# Editing a minibinder against a PqqD family protein

Target, a PqqD family protein: MNLEELAGSFPVRLPVWWGRRGAPGPHPELEGVTGRFVVIRHPKKFKRFEGVLAKIMRAPKELRRPLDDMNSLLWELCDGSRTFEEICALLDSTFHERIAPVKDRTAAAITRLNQLGLIGLSHKQFDGEWESGPGIDPSGELEAPDEKLNLDWD

Starting minibinder, 70 residues: SEEQREINEIAMLRKQFAEAYIRFGRFKEGIAILKEILKDPELSPAVRQATRELIAFAERAKKERFENNQ

The two are predicted to dock like this:
């Protein structure tokens, strides 16, 4: 995705399983934001079931994707209620030179998350009627998270 | 048209949500979204057909999951 595609859009998390870990961080005043580190869980592909159908038919073990502090805040901000520009302003005010140039860096992060099937773009504010919050198991069949992840269900 | 483009864009986003539900084994939720998408008579034929194919795939995957759990 490029900056023209993202301009005025509302990035929104897809209904995937994820959790939080660590101490609260920046922007606890914002709805849906704790500033904690985010871990995203993916179904792990079984090598013996390489067809598209086989991938869906099993409850595979998870693949864990920990996010750093900047991408974790980005993830929490992407609930469909904020434009790309609003997200960039919040990230810039939080991380300053660490995320410069903020528009290019944020666009690259959103593009990567979109390519992974984790974020979509809405052209209007998205109400978030079926958001996947932390600790939600979309299938109810995922194994308990690894204790090393130290996830918080709240 | 601009109206037609907006209709298809909304449908594509909702289809993305359904695909995520299906990928994580929540077939009922995903299929329900896809069936709602099909109710729009102005949906383009290509998006309509792709949505029908995804429903068929999800229904088959749901049935196979159930049989494997017996």
């Amino acid at each position: 995705m490029n900056l023209e595609e993202l301009a005025g859009s509302f990035p929104v998390r897809l209904p995937v399983w994820w959790g939080r870990r660590g101490a609260p961080g920046p922007h606890p005043e914002l709805e849906g934001v704790t500033g904690r580190f985010v871990v995203i869980r993916h179904p792990k592909k079984f090598k013996r079931f390489e067809g598209v159908l086989a991938k869906i038919m099993r409850a595979p073990k998870e693949l864990r994707r920990p996010l750093d502090d900047m991408n974790s805040l980005l993830w929490e901000l992407c609930d469909g209620s904020r434009t790309f520009e609003e997200i960039c302003a919040l990230l810039d005010s939080t991380f300053h030179e660490r995320i410069a140039p903020v528009k290019d860096r944020t666009a690259a992060a959103i593009t990567r998350l979109n390519q992974l099937g984790l974020i979509g773009l809405s052209h209007k504010q998205f109400d978030g009627e079926w958001e996947s919050g932390p600790g939600i198991d979309p299938s109810g069949e995922l194994e308990a998270p690894d204790e090393k992840l130290n996830l918080d269900w709240d | 048209s601009e109206e037609q483009r907006e209709i298809n864009e909304i449908a594509m986003l909702r289809k993305q949500f359904a695909e995520a539900y299906i990928r994580f084994g929540r077939f009922k939720e995903g299929i329900a979204i896809l069936k709602e998408i099909l109710k729009d008579p102005e949906l383009s034929p290509a998006v309509r057909q792709a949505t029908r194919e995804l429903i068929a795939f999800a229904e088959r995957a749901k049935k196979e999951r159930f049989e494997n759990n017996q």

The binder meets the target mainly through helix 1. Binder F17, A20 and Y21 gather around target P15, while binder F24 lies against target V16, R41, H42 and P43. Binder R23 hydrogen-bonds to the backbone of target G117, and binder E6 and R65 form salt bridges with target K124 and E141, respectively.

All structures and binding outcomes here are computed, not measured. Each mutant is made from and compared with the current lead, initially the starting design.

## Mutant 1: Q16I/A20M

In helix 1, binder Q16 rests on target L14 and binder A20 on target P15. With Q16I/A20M, predicted binding goes down, and the pair is dropped. No reliable pose emerges. Methionine may crowd the proline, but the two effects cannot be separated.

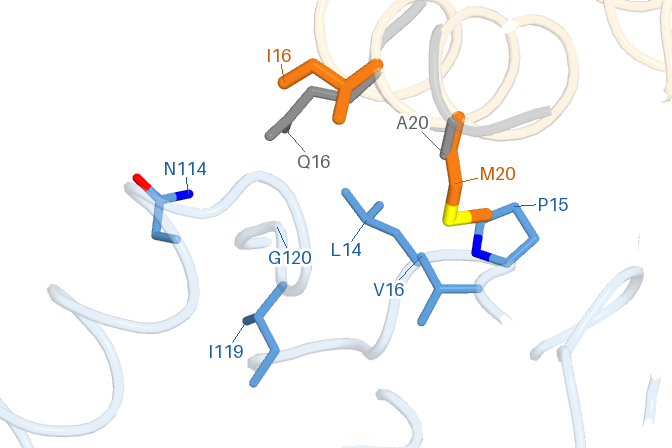
Q16I/A20M laid onto the earlier pose near target L14 and P15, with old side chains gray, new ones orange and target residues blue. Here and below, any dashes link polar atoms that lie close in one sampled model; the discussion ignores those that don't recur across predictions.

## Mutant 2: R26I

Binder R26, in the loop after helix 1, touches target P138. R26I renders the binder less potent in the prediction and is set aside. Its placement is uncertain, though isoleucine may suit this acidic target loop less well than arginine does.

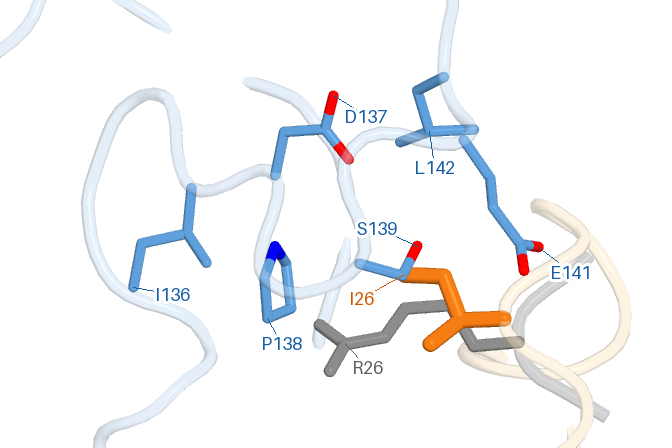
R26I beside target D137, P138 and E141.

## Mutant 3: F17H

Binder F17 in helix 1 sits among target V12, L14, P15, F126 and W130. On this prediction, F17H would make binding weaker, so the current lead stands. The pose is unresolved, but a polar ring plausibly matches these hydrophobic neighbours poorly.

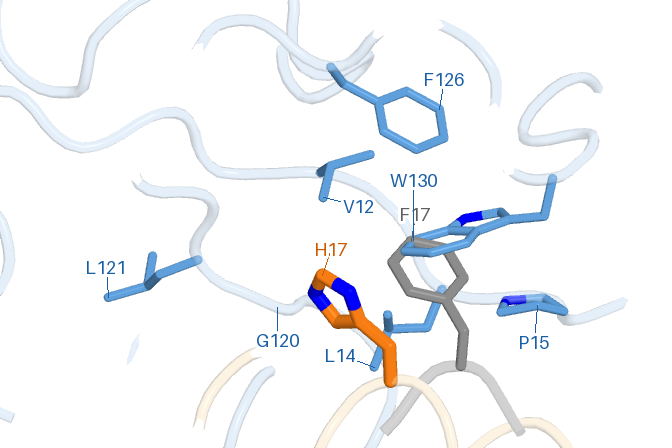
F17H among target L14, P15, F126 and W130.

## Mutant 4: R23A

Binder R23, late in helix 1, hydrogen-bonds to the backbone of target G117. With R23A in place, the binder is expected to hold the target more loosely, and arginine stays. There is no dependable pose; alanine's inability to make that side-chain bond is a likely cause.

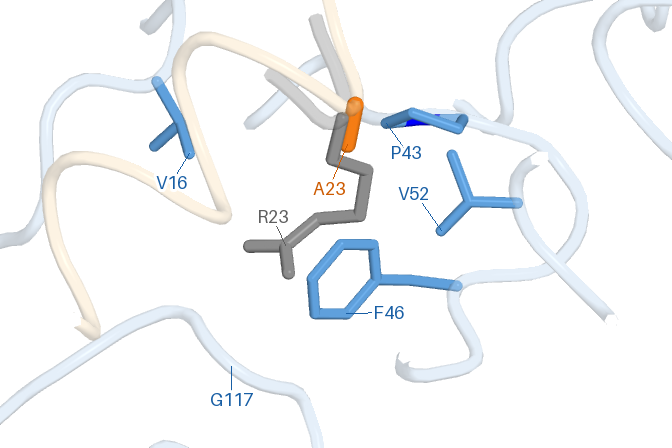
R23A near target G117 and F46.

## Mutant 5: Q16F/E64L

Binder Q16 contacts target L14, while binder E64 in helix 3 has no lasting target contact. Incorporating Q16F/E64L is predicted to reduce affinity, and neither edit is kept. Without a trustworthy pose, the loss cannot be traced to either new hydrophobic side chain.

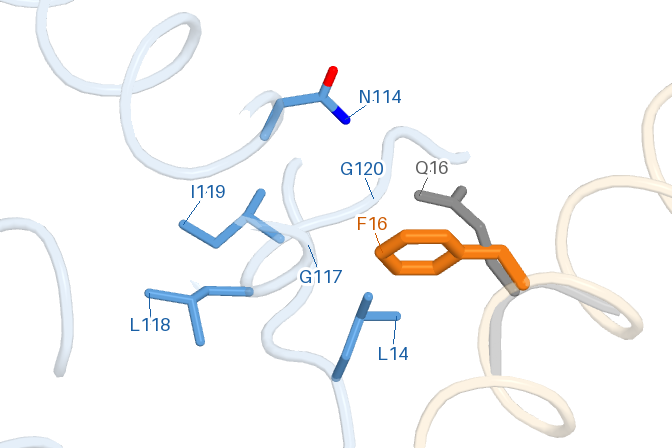
Q16F laid onto the earlier pose near target L14, N114 and I119.

## Mutant 6: F17Y

This edit adds a hydroxyl to binder F17, in the hydrophobic patch around target P15 and W130. F17Y makes modelled binding weaker and is discarded. No clear pose results, but the patch may tolerate neither extra length nor extra polarity.

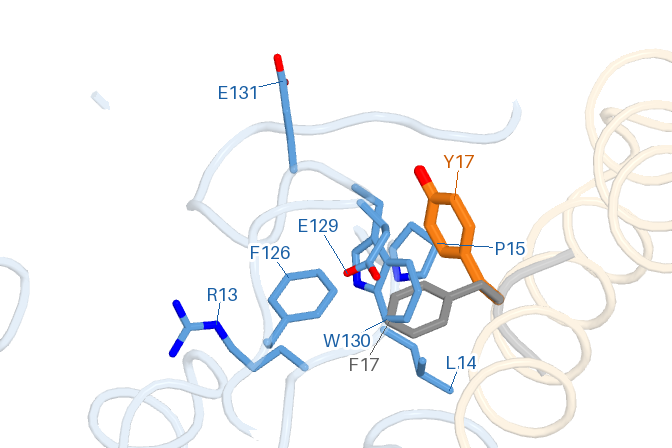
F17Y near target P15, F126 and W130.

## Mutant 7: R60V

Binder R60 in helix 3 makes no persistent target contact. Computed binding goes down with R60V, leaving the current lead unchanged. The pose is uncertain, and contacts do not explain the loss.

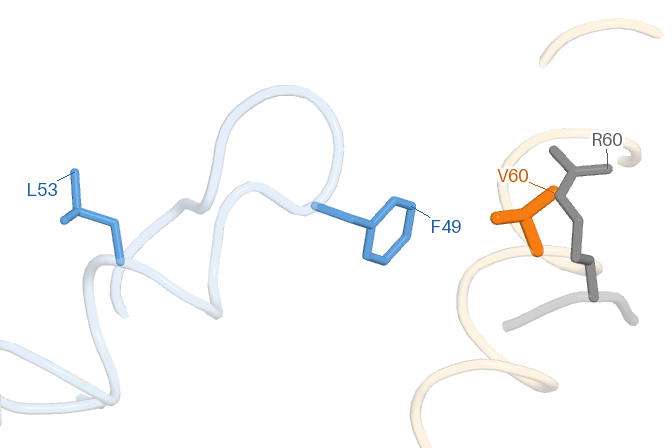
R60V with target F49 and L53.

## Mutant 8: A20F

The methyl group of binder A20 lies against target P15. A20F renders the binder a less potent partner in the model, so alanine remains. The mutant has no convincing placement. As with the methionine in mutant 1, the space may be too tight for a large side chain.

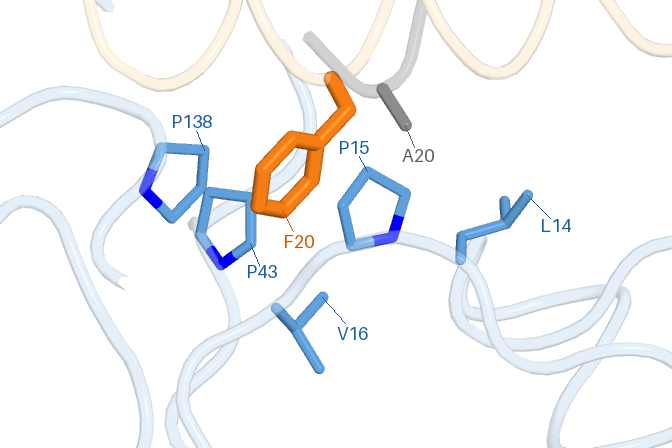
A20F near target P15, V16 and P43.

## Mutant 9: F17V

Valine replaces binder F17, whose ring touches target V12, L14, P15, F126 and W130. On this prediction, F17V would make binding far stronger, and the mutant becomes the current lead.

The pose shifts, and binder V17 touches only target P15 and W130. Binder R14 leaves target W130, and binder Q16 no longer packs against target L14. A compact hydrophobic residue may let the helix settle better than the rings of phenylalanine, histidine or tyrosine allow, even though it reaches less of the target.

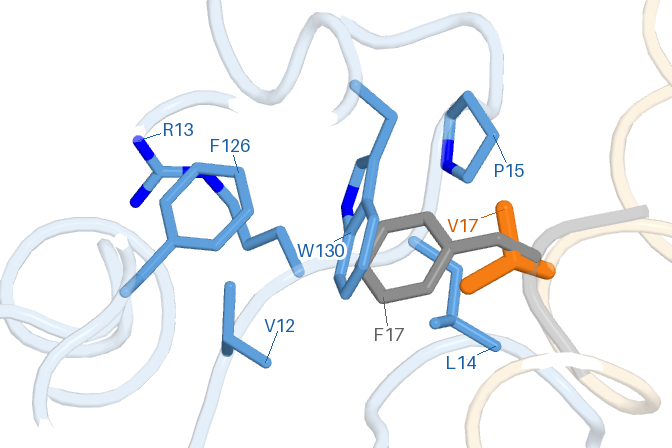
F17V beside target P15 and W130.

## Mutant 10: G25Y

Binder G25, in the loop after helix 1, only grazes target E141. With G25Y in place, the binder is predicted to bind more tightly, and the edit joins the current lead.

Binder Y25 rests on target P43 and hydrogen-bonds to the backbone of target K44, while binder R65 loses contact with target E141. Tyrosine probably extends the interface to a loop that glycine cannot reach.

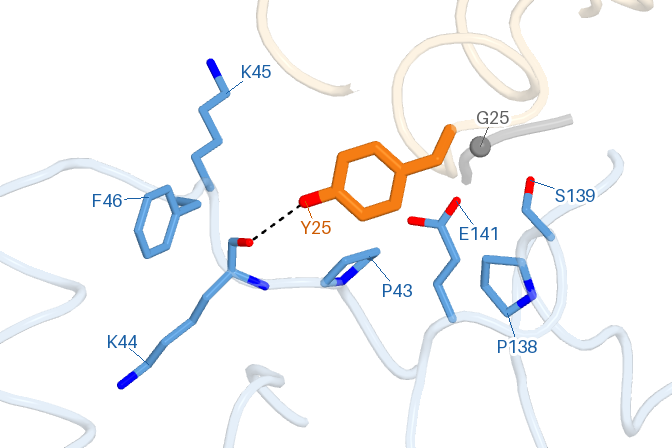
G25Y near target P43, K44 and E141.

## Mutant 11: L13F

Binder L13 in helix 1 lies across target G120, L121, S122 and W130. Incorporating L13F is expected to reduce affinity, so leucine stays. Phenylalanine touches the same residues, but binder E6 loses a hydrogen bond to target H123. The larger ring may nudge the helix away from the target strand.

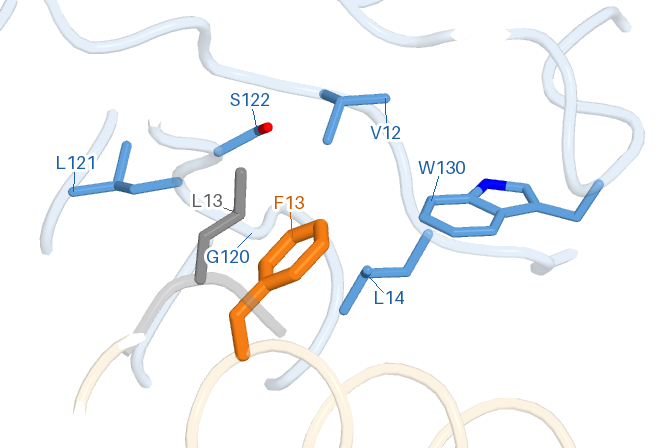
L13F against target G120, L121, S122 and W130.

## Mutant 12: R26E/R65P

Binder R26 now forms a salt bridge with target E131, while binder R65 in helix 3 has no stable target partner. R26E/R65P makes predicted binding far weaker and is rejected. No credible pose is found. Charge reversal could repel target E131, proline could disrupt the helix, or both.

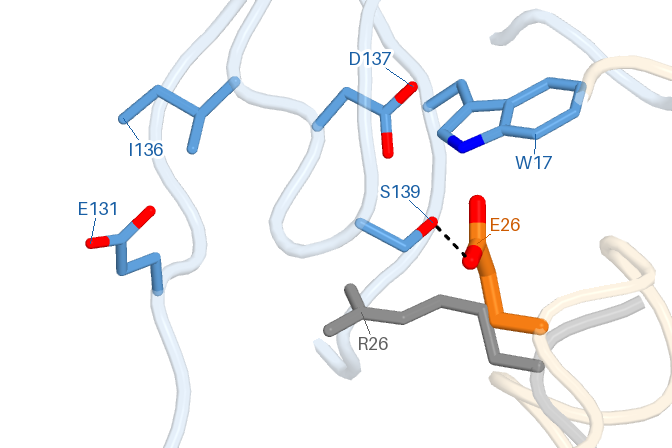
R26E near target E131 and D137.

## Mutant 13: V17F/F24E

Binder V17 touches target P15 and W130, and binder F24, at the end of helix 1, contacts target V16, W17, R41, H42 and P43. Modelled binding falls sharply with V17F/F24E, and the current lead holds. The pose is unresolved. Undoing F17V may suffice to explain the drop, though putting a charge where a ring was packed probably costs something too.

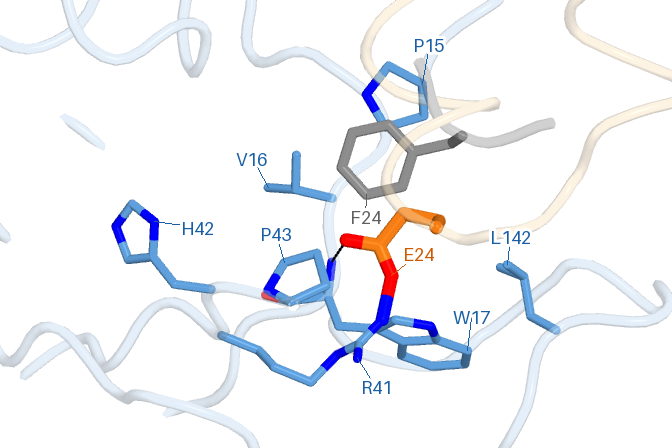
F24E among target V16, W17, R41 and P43.

## Mutant 14: Y21V

Binder Y21 in helix 1 leans on target P15. Y21V renders the binder less potent by this calculation and is not retained. The pose shifts, and valine only skims the proline. Aromatic rings pack well against proline, and valine probably lacks the reach from this position.

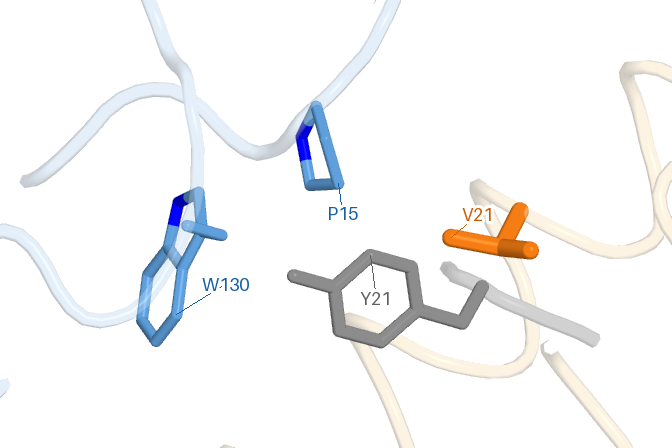
Y21V with target P15 and W130.

## Mutant 15: Q16G

Binder Q16 now lightly brushes target L14, N114, I119 and G120. On this prediction, Q16G would make binding much weaker, so glutamine is kept. Glycine retains only a faint contact with target L14. Such marginal contacts hardly explain so large a loss; glycine may instead destabilize helix 1.

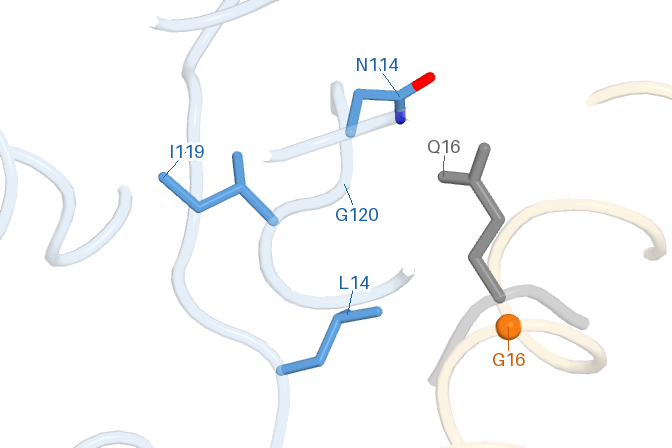
Q16G near target L14, N114, I119 and G120.

## Mutant 16: V17F/Y25S

Binder V17 meets target P15 and W130, while binder Y25 engages target P43 and the K44 backbone. Carrying V17F/Y25S, the binder is expected to bind far more loosely, and both edits are dropped. No reliable pose remains. Restored bulk at binder position 17 and the missing tyrosine ring could each contribute.

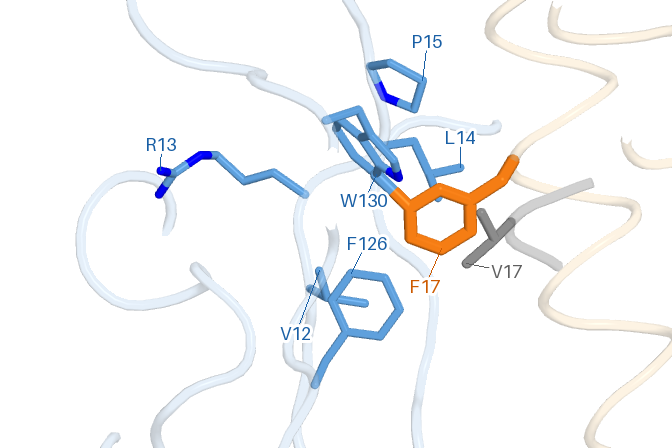
V17F near target L14, P15 and W130.

## Mutant 17: R14M

Binder R14 in helix 1 now forms a salt bridge with target E129. Incorporating R14M leaves predicted affinity about the same, and the current lead is unchanged. Methionine lies against target W130, while binder R26 and R65 regain contact with target P138 and E141, respectively. The added packing may offset the lost salt bridge.

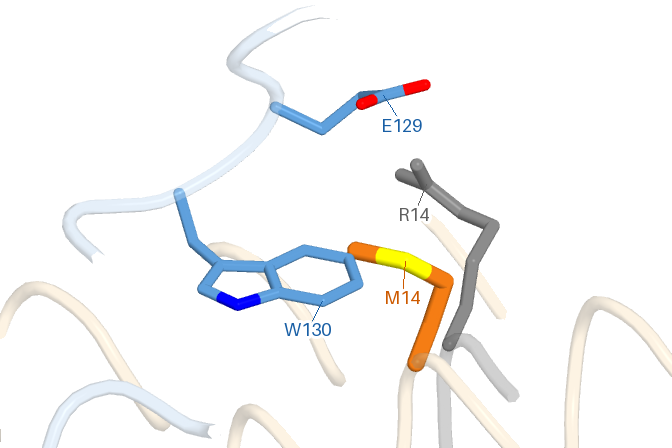
R14M beside target E129 and W130.

## Mutant 18: E9H/A56E

Neither binder E9 in helix 1 nor binder A56 in helix 3 consistently touches the target. E9H/A56E makes computed binding stronger, and both edits enter the current lead.

Binder H9 hydrogen-bonds to the backbone of target L121, and both hydrogen-bonds to and packs against target H123. Binder E56 has no regular target contact. Elsewhere, binder Y25 gains target E141 and binder I10 loses target H123. The histidine contacts offer a plausible explanation, but neither edit is tested alone.

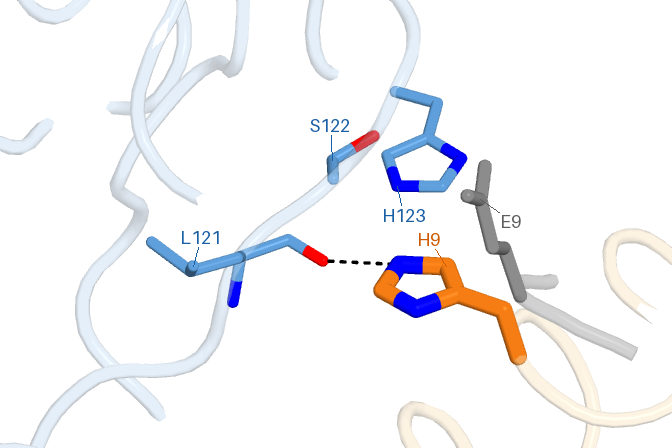
E9H beside target L121, S122 and H123.

## Mutant 19: H9E/Y25E

Binder H9 engages target L121 and H123, while binder Y25 bonds to the target K44 backbone and touches target F46 and E141. With H9E/Y25E, predicted binding goes down steeply, and the pair is discarded.

Binder E9 scarcely reaches target H123, and binder E6 loses its packing there. Binder E25 keeps only target F46. Lost hydrogen bonds at both sites probably matter, perhaps along with repulsion from target E141.

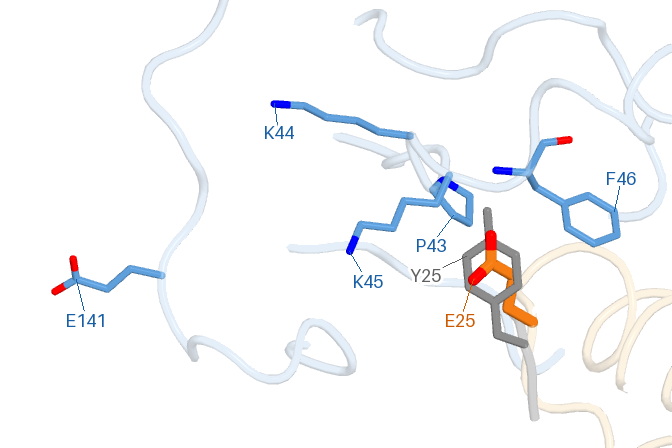
Y25E near target K44, F46 and E141.

## The resulting design

The best design overall is mutant 18, which carries E9H/F17V/G25Y/A56E and is predicted to bind far better than the start, with a confidently modelled interface.

Final sequence: SEEQREINHIAMLRKQVAEAYIRFYRFKEGIAILKEILKDPELSPAVRQATRELIEFAERAKKERFENNQ

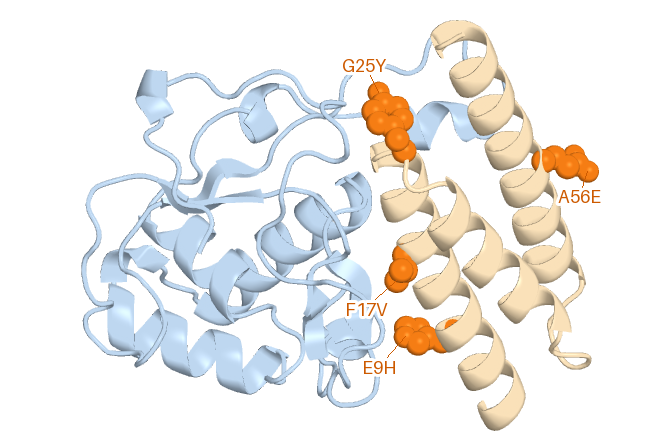
The final complex, with the target pale blue, the binder pale orange and the E9H/F17V/G25Y/A56E side chains as orange spheres.

## What this target wants from a binder

The predictions favor a helix fitted closely against target P15, W130 and the G120–S122 strand. On the binder, that means leucine at 13, compact hydrophobic valine at 17, small alanine at 20 and an aromatic ring at 21. Binder F24 extends this packing to target V16, W17 and P43, although its contribution is never isolated.

Around that core, they favor side chains that hydrogen-bond to the target backbone: binder R23 to target G117, binder Y25 to target K44 and, on evidence shared with A56E, binder H9 to target L121. Binder R14, R26 and R65 pair with target E129, E131 and E141, respectively, though methionine serves about as well at 14.

The predictions argue against added bulk at binder positions 13 and 20, rings at 17, glycine at 16, isoleucine at 26 and shortening Y21 or R23. Glutamate at binder positions 24–26 and proline at 65 are suspect, but appear only in paired edits. Positions without lasting target contacts also deserve care, since binder R60V lowers predicted affinity.